Minibinder variants against TATA-box-binding protein

The target is TATA-box-binding protein from Thermococci, possibly a single domain of it.

Target sequence: MLVAKPCTSMKAINVTPKEKFDLDLEEVCECLAEKGYQIKRVTKFLALVRKTYDISIFPSGKIIVKETNNKEEALKIAQEIYECIKAYKVS

Starting binder sequence: PPLISKTVVKIVIAILMVMLFIAGSEKLVAKLDEIGKKPNGQQLLLKFVRGNLSKEQKKEGVAFMRENIDEVPDKLKDEFRQLVAILEKIANQ

Here is the predicted structure of the unmutated complex.
């Protein structure tokens, strides 16, 4: 489901879903705000949010977690964010 | 310089915003966010890169854009590569 690996160019972990989405980032961020995330910026192409760590979210569902070297922690954070994706009802 | 679609310019801006957000440069993130909203975003992006990023940051940005090309729709990837090449030339000056 999710693949976590370090970024090659900076101290962060990429979490990439095996299945690409086409997320409505404003709706995802509304859900994240309810979970206690601070929403720093939202555009059509990017969401920047913060809770324990600074997190970048792409419309595909790819997530970049700042300054963690713990893949399990990054996956746990990504799974929490993905609860907001599954709460989005397309049909 | 070749005209790049507004969509590709906005995608490059978003990827650079990620790089700068991770680096803790929130002032530069805010500036890029504003550039992405403007109709002359390509021109402003090039000016931003020349005036606000160190040579090392420029090279890191080019590498990060290439690392994240899979976030670009297939039909836009060639245009994305064109803009990255323009930025790489700036990074090497």
């Amino acid at each position: 489901m999710l693949v976590a690996k370090p970024c090659t160019s900076m101290k962060a972990i990429n979490v990439t879903p095996k299945e690409k989405f086409d997320l409505d980032l404003e709706e995802v961020c509304e859900c994240l705000a309810e979970k206690g995330y601070q929403i720093k910026r939202v555009t059509k192409f990017l969401a920047l949010v913060r809770k324990t760590y600074d997190i970048s979210i792409f419309p595909s569902g790819k997530i970049i977690v700042k300054e963690t070297n713990n893949k399990e922690e990054a996956l746990k954070i990504a799974q929490e964010i993905y609860e907001c994706i599954k709460a989005y009802k397309v049909s | 310089p070749p005209l790049i679609s507004k969509t590709v310019v906005k995608i490059v801006i978003a990827i650079l915003m990620v790089m700068l957000f991770i680096a803790g440069s929130e002032k530069l993130v805010a500036k890029l966010d504003e550039i992405g909203k403007k109709p002359n975003g390509q021109q402003l992006l090039l000016k931003f890169v020349r005036g606000n990023l160190s040579k090392e940051q420029k090279k890191e940005g080019v590498a990060f854009m290439r690392e994240n090309i899979d976030e670009v729709p297939d039909k836009l990837k060639d245009e994305f590569r064109q803009l990255v090449a323009i930025l790489e030339k700036i990074a090497n000056q």

All structures and binding outcomes here are computed predictions, and none has been checked by experiment.

The first variant swaps V to L at binder position 18, and predicted binding worsens sharply. Either side chain touches target L46, S56 and F58, but binder A14 and M17 lose target L46, and binder E26 loses its salt bridge to target R50. The longer leucine may push helix 1 outward.

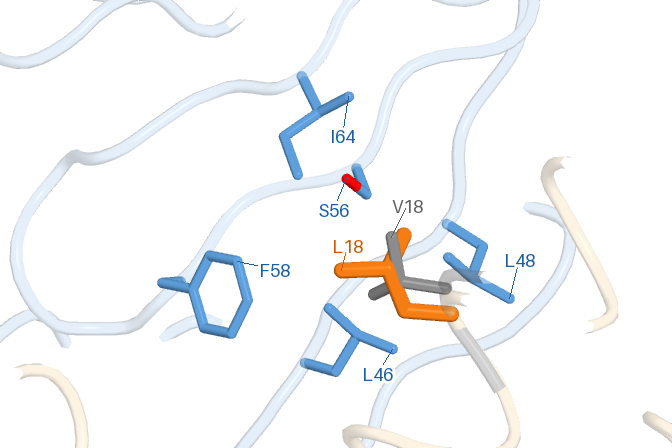
V to L at position 18, with the old side chain gray, the new one orange, and target L46, S56 and F58 blue. Only one of the repeated predictions is pictured each time, with dashes for its possible hydrogen bonds; a bond that most other predictions lack is treated as absent in the text.

The likely effect of V to I at position 18 with E to H at position 71 is that predicted binding gets weaker. Both keep their target partners, including the hydrogen bond from position 71 in helix 4 to S60, but binder M19 and F64 leave target M10. Either swap could be responsible.

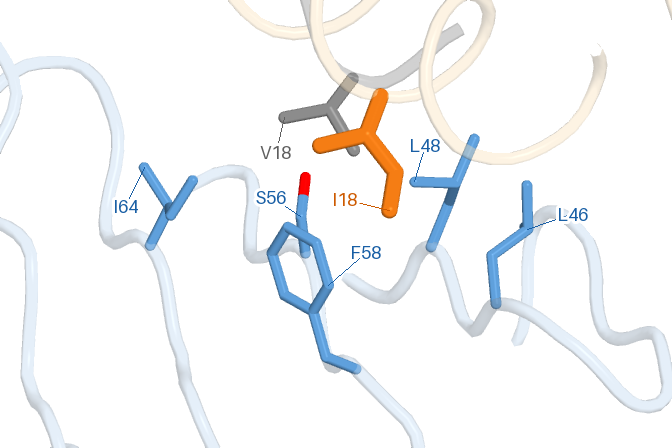
V to I at position 18, beside target L46, S56 and F58.

With A to L at position 14 and E to D at position 67, modelled recognition is poorer than in the starting design. In helix 1, the leucine trades target L46 for T43 and F45. In helix 4, the shorter aspartate still hydrogen-bonds to target T8 but no longer reaches S9.

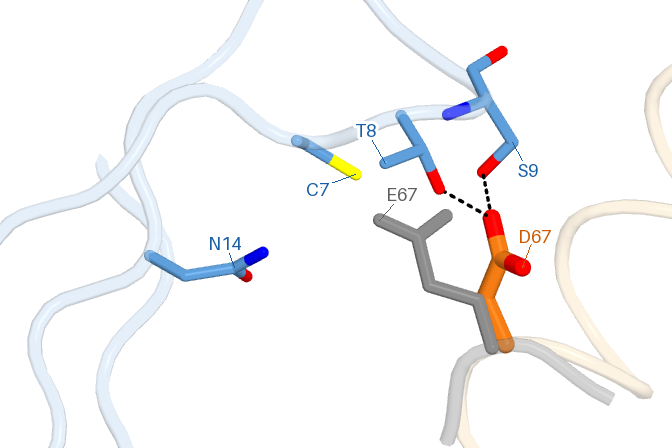
E to D at position 67, near target T8 and S9.

For F to I at position 21 with F to Y at position 64, predicted binding deteriorates greatly. Originally, binder F21 lies against target K40, L48 and D54, and binder F64 against target M10 and I64. The variant cannot be placed reliably on the target, so its contacts offer no explanation.

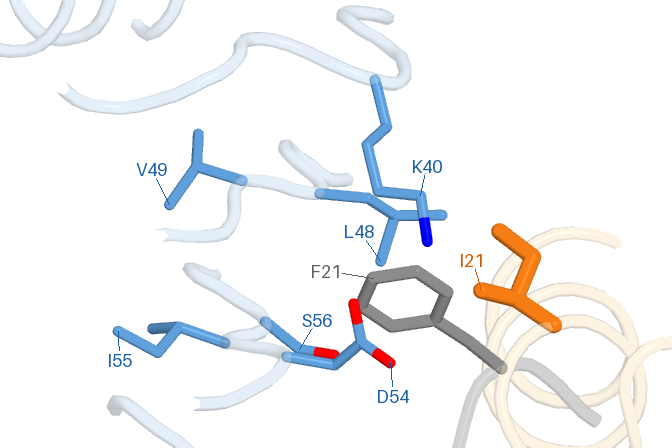
F to I at position 21, with target K40, L48 and D54.

When A to I at position 14 is the only swap, computed binding worsens. Isoleucine keeps target L46 and adds F45, while binder K10 and I11 lose that same ring. A bulky residue here seems to crowd its helix neighbours off the target.

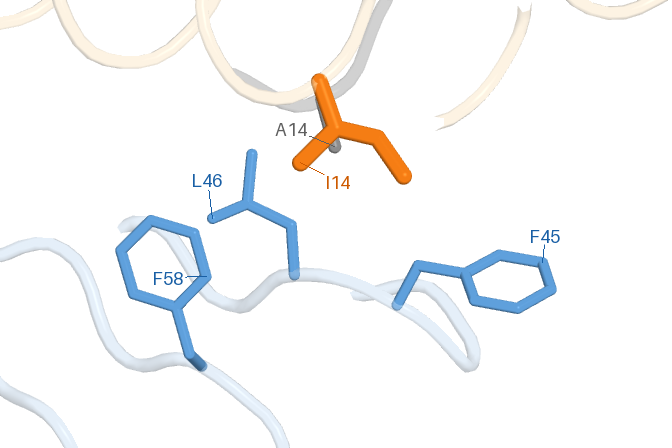
A to I at position 14, beside target F45 and L46.

Swapping E to L at position 67 is expected to make binding neither stronger nor weaker. The hydrogen bonds to target T8 and S9 vanish, and leucine only grazes target K62. Those bonds may be worth little, or gains elsewhere, such as a backbone hydrogen bond from binder F21 to target K66, may compensate. The starting design remains the current lead.

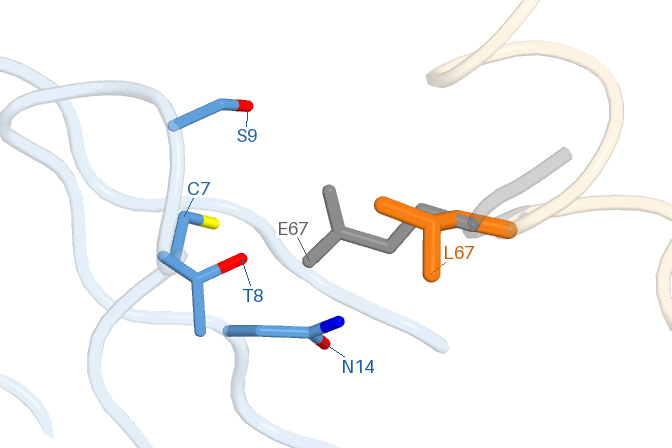
E to L at position 67, near target T8 and S9.

In the variant with V to A at position 72, predicted recognition improves. Valine in this binder loop has no lasting target contact, and alanine merely brushes target K20. A few interactions elsewhere are even lost, so the contacts do not explain the gain. The swap is carried forward in the current lead.

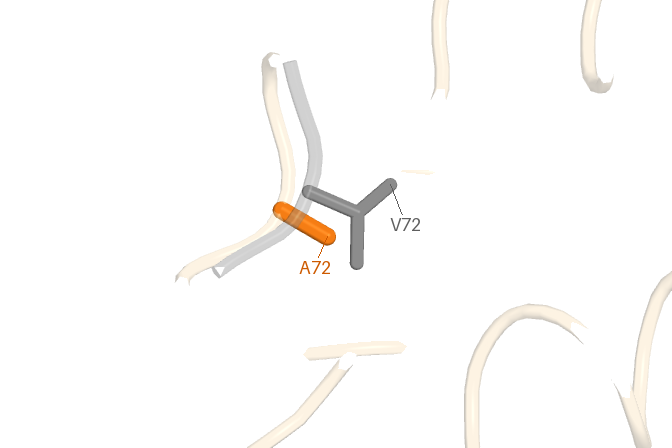
V to A at position 72, with no target residue near enough to show.

Relative to the current lead, I to L at position 22 with E to L at position 71 lowers predicted binding. Position 22 in helix 1 keeps its backbone hydrogen bond to target K66 but loses target M10. Binder L71 rests on target F58 and K62, yet its nonpolar side chain cannot hydrogen-bond to target S60. Either loss could matter.

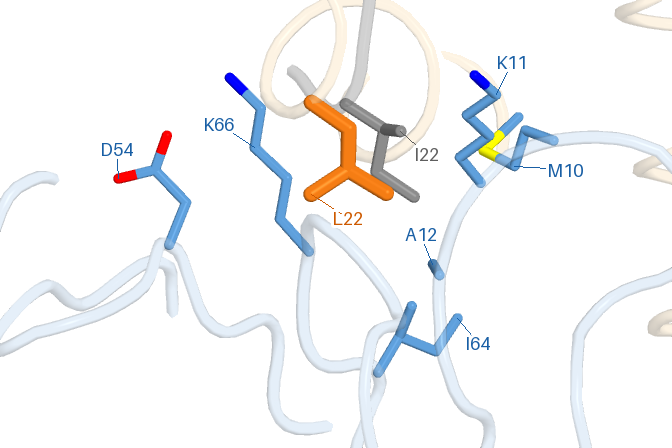
I to L at position 22, with target M10 and K66.

The next variant pairs M to I at position 19 with F to H at position 21, and modelled binding worsens. Position 19 still meets target M10, and position 21 still meets target K40, L48 and D54, so the contacts give no clear cause. The more polar histidine may suit target L48 less well.

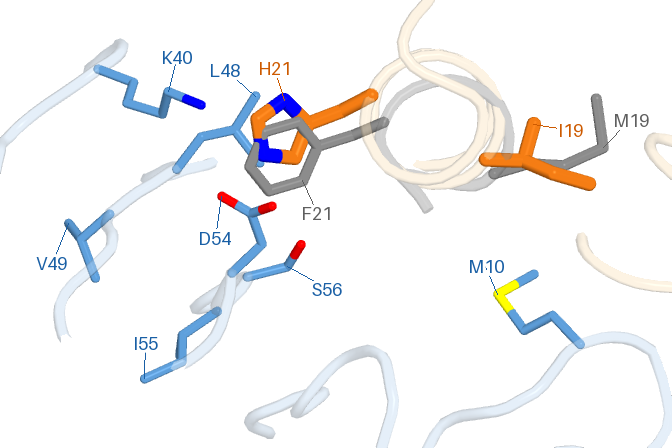
M to I at position 19 and F to H at position 21, with target M10, K40, L48 and D54.

The likely effect of F to Y at position 64 with E to D at position 67 is little change in predicted binding. Tyrosine only skims target N14 and I64, and aspartate loses the hydrogen bonds to target T8. This tolerance suggests that their earlier partner swaps, at positions 21 and 14, did the harm, although the current lead has since changed. Neither swap is kept.

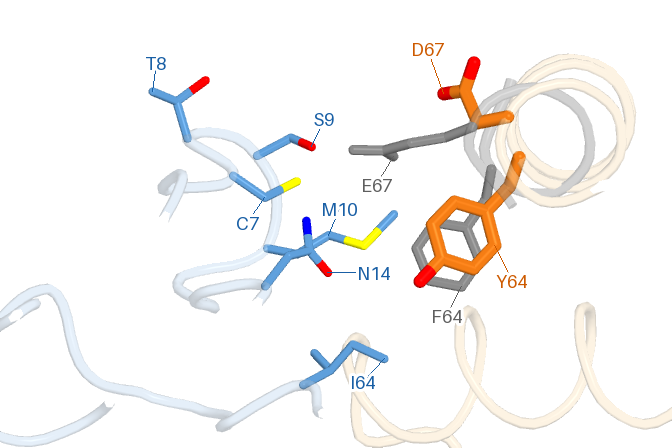
F to Y at position 64 and E to D at position 67, with target T8, M10, N14 and I64.

With K to H at position 10 and I to F at position 22, computed recognition is better than in the current lead. Histidine touches target F45 as lysine does. Phenylalanine retains target M10 and K66 and spreads across the strand residues D54, I55 and I64. That broader coverage is a plausible cause, though neither swap is tested alone. Both are carried forward.

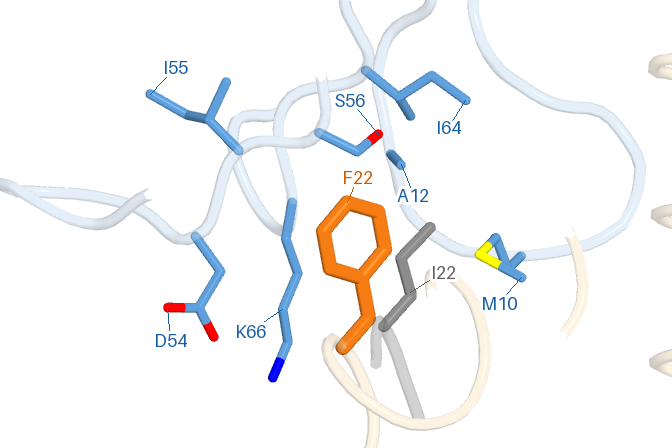
I to F at position 22, among target M10, D54, I55, I64 and K66.

For A to Y at position 14 with A to K at position 63, predicted binding falls steeply. The lysine in helix 4 gains a hydrogen bond to the backbone of target T8. Tyrosine keeps target F45 and L46, but binder H10 loses target F45 and binder I15 loses target F58, again suggesting crowding at position 14.

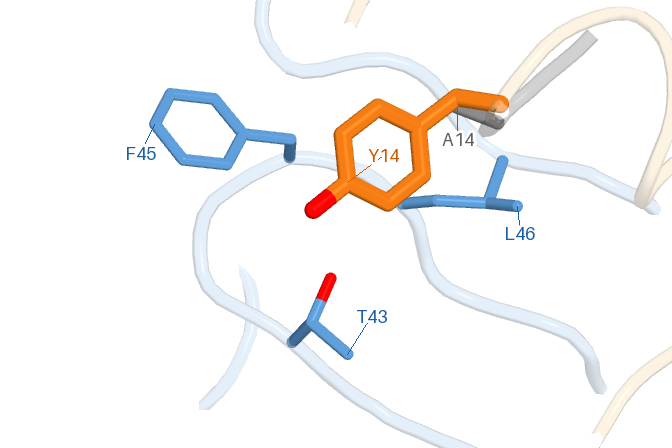
A to Y at position 14, beside target T43, F45 and L46.

When the swap is E to W at position 67, modelled binding worsens. In the current lead, glutamate hydrogen-bonds to target T8, S9 and N14, whereas tryptophan leans on target P6, C7 and N14 without those bonds. Since earlier variants tolerate losing hydrogen bonds here, the ring's bulk may be part of the cost.

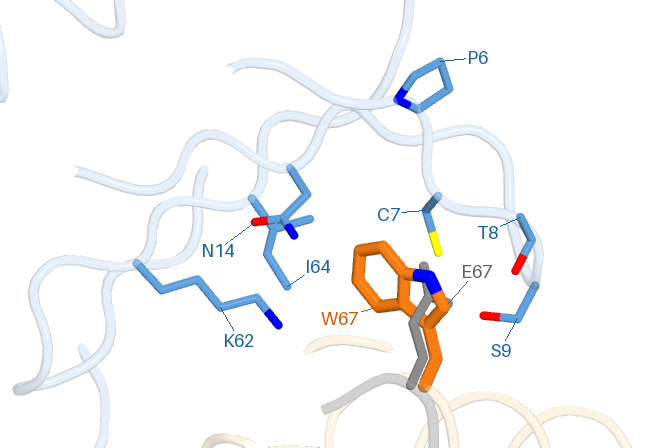
E to W at position 67, near target P6, C7, T8, S9 and N14.

Combining V to T at position 18 with S to K at position 25 is expected to leave binding about level. Threonine, close to valine in shape, gives up target L46 and F58 but hydrogen-bonds to target S56, perhaps an even trade. Position 25, in a binder loop, has no persistent target contact either way. The current lead stands.

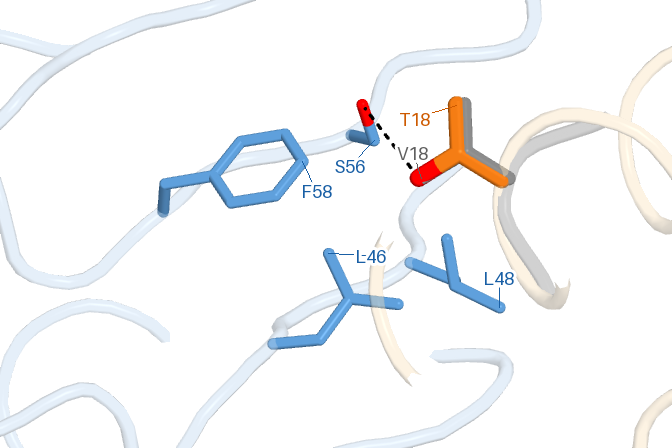
V to T at position 18, beside target L46, S56 and F58.

In the variant with F to V at position 21 and F to D at position 22, predicted recognition roughly equals the current lead's. Valine keeps target L48 and D54 but loses K40. Aspartate gives up the ring's broad contact and sits near the target's negatively charged D54 and E67, yet forms a salt bridge with target K66. That bridge and new backbone hydrogen bonds from binder V18 and M19 to the same lysine may offset the losses. Neither swap is kept.

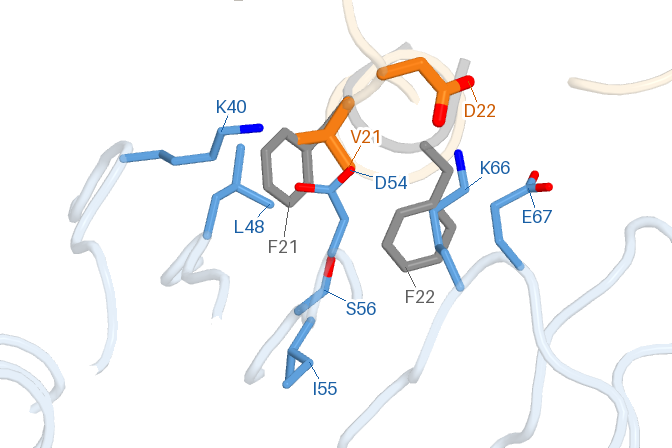
F to V at position 21 and F to D at position 22, with target L48, D54, K66 and E67.

Against the current lead, M to V at position 17 with F to W at position 64 makes computed binding much worse. The shorter valine keeps target L46 but loses R41, while tryptophan holds target M10 and I64 and hydrogen-bonds to S9. In helix 2, binder E26 loses its salt bridge to target K40, and binder D33 no longer nestles against target R41. Either swap might unsettle that edge.

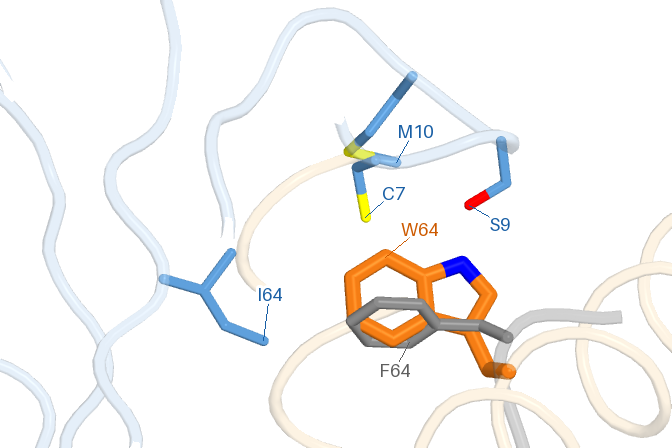
F to W at position 64, near target S9, M10 and I64.

With V to T at position 18 on its own, predicted binding holds. A hydrogen bond to target S56 again replaces the nonpolar contacts with target L46 and F58, suggesting that size matters more than polarity here. The current lead keeps valine.

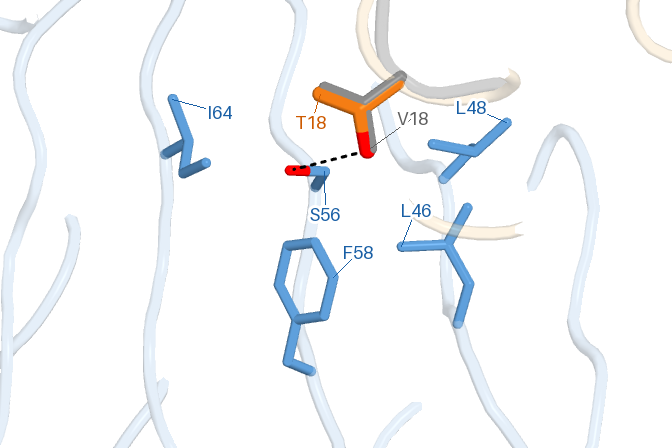
V to T at position 18, with target L46, S56, F58 and I64.

The likely effect of F to I at position 22 with D to Q at position 33 is that computed binding gets weaker. Isoleucine loses target D54, I55 and I64. Neutral glutamine touches target T43 and turns the salt bridge with target R41 into a hydrogen bond. This fits a useful ring at position 22, but the lost charge could also contribute.

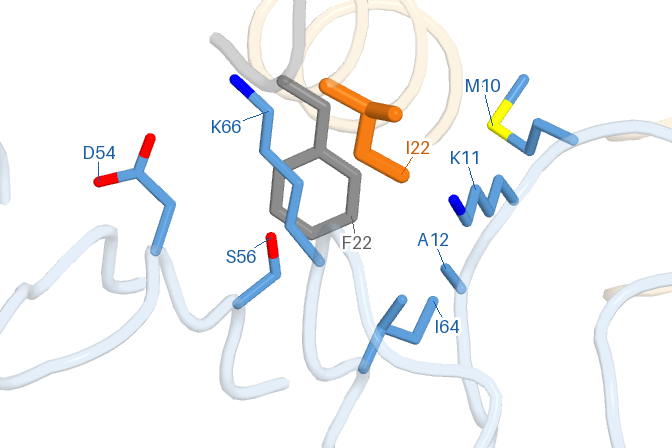
F to I at position 22, among target M10, D54, I64 and K66.

With A to L at position 14 and E to G at position 71, modelled recognition is far poorer than in the current lead. Leucine keeps target F45 and L46, but binder I15 loses target F58. Glycine gives up glutamate's contacts with target F58, S60 and K62, and may also loosen helix 4.

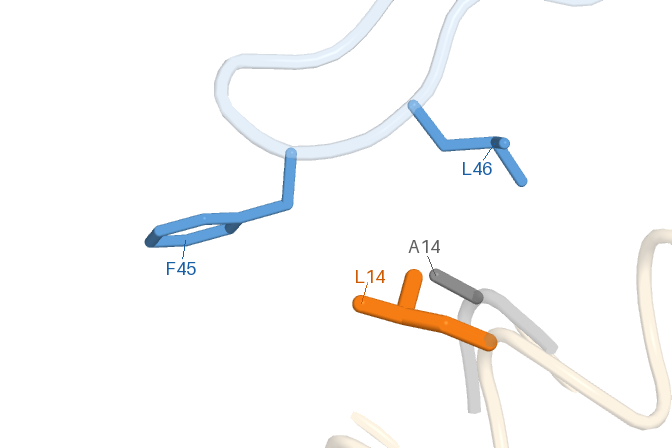
A to L at position 14, beside target F45 and L46.

The best design overall carries V to A at position 72, K to H at position 10 and I to F at position 22. It is predicted to bind far better than the starting design, with a confidently modelled interface.

Final binder sequence: PPLISKTVVHIVIAILMVMLFFAGSEKLVAKLDEIGKKPNGQQLLLKFVRGNLSKEQKKEGVAFMRENIDEAPDKLKDEFRQLVAILEKIANQ

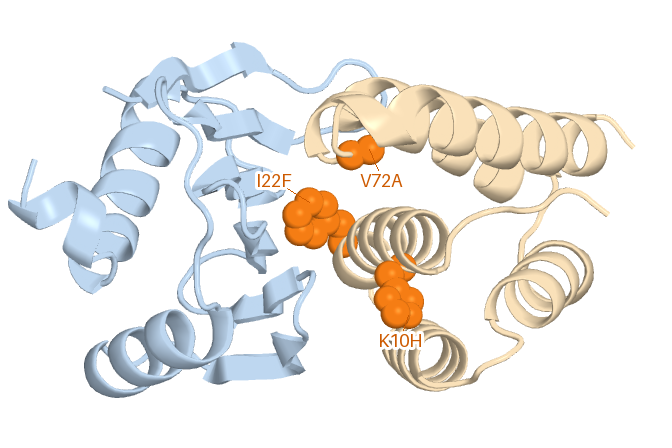
The whole final complex, with the target pale blue, the binder pale orange and the side chains that differ from the start as orange spheres.

The predictions favor a mostly nonpolar helix 1 lying close against the target's strands and F45. That means a small alanine at binder position 14, a valine-sized residue at 18, and phenylalanines at 21 and 22, although valine and aspartate together do about as well at the latter pair. Binder M17 and M19 are best retained, and H10 accompanies a gain, all on evidence from paired swaps. Alanine at 72 helps for no evident reason.

Around this core, the favored design has acidic binder residues: E26 facing target K40, D33 facing target R41, and E71 reaching target F58, S60 and K62. Binder positions 64 and 67 are more forgiving, though variants with tryptophan at either fare worse. Above all, the predictions argue against enlarging positions 14 or 18 and, less certainly because it is never changed alone, against replacing binder E71.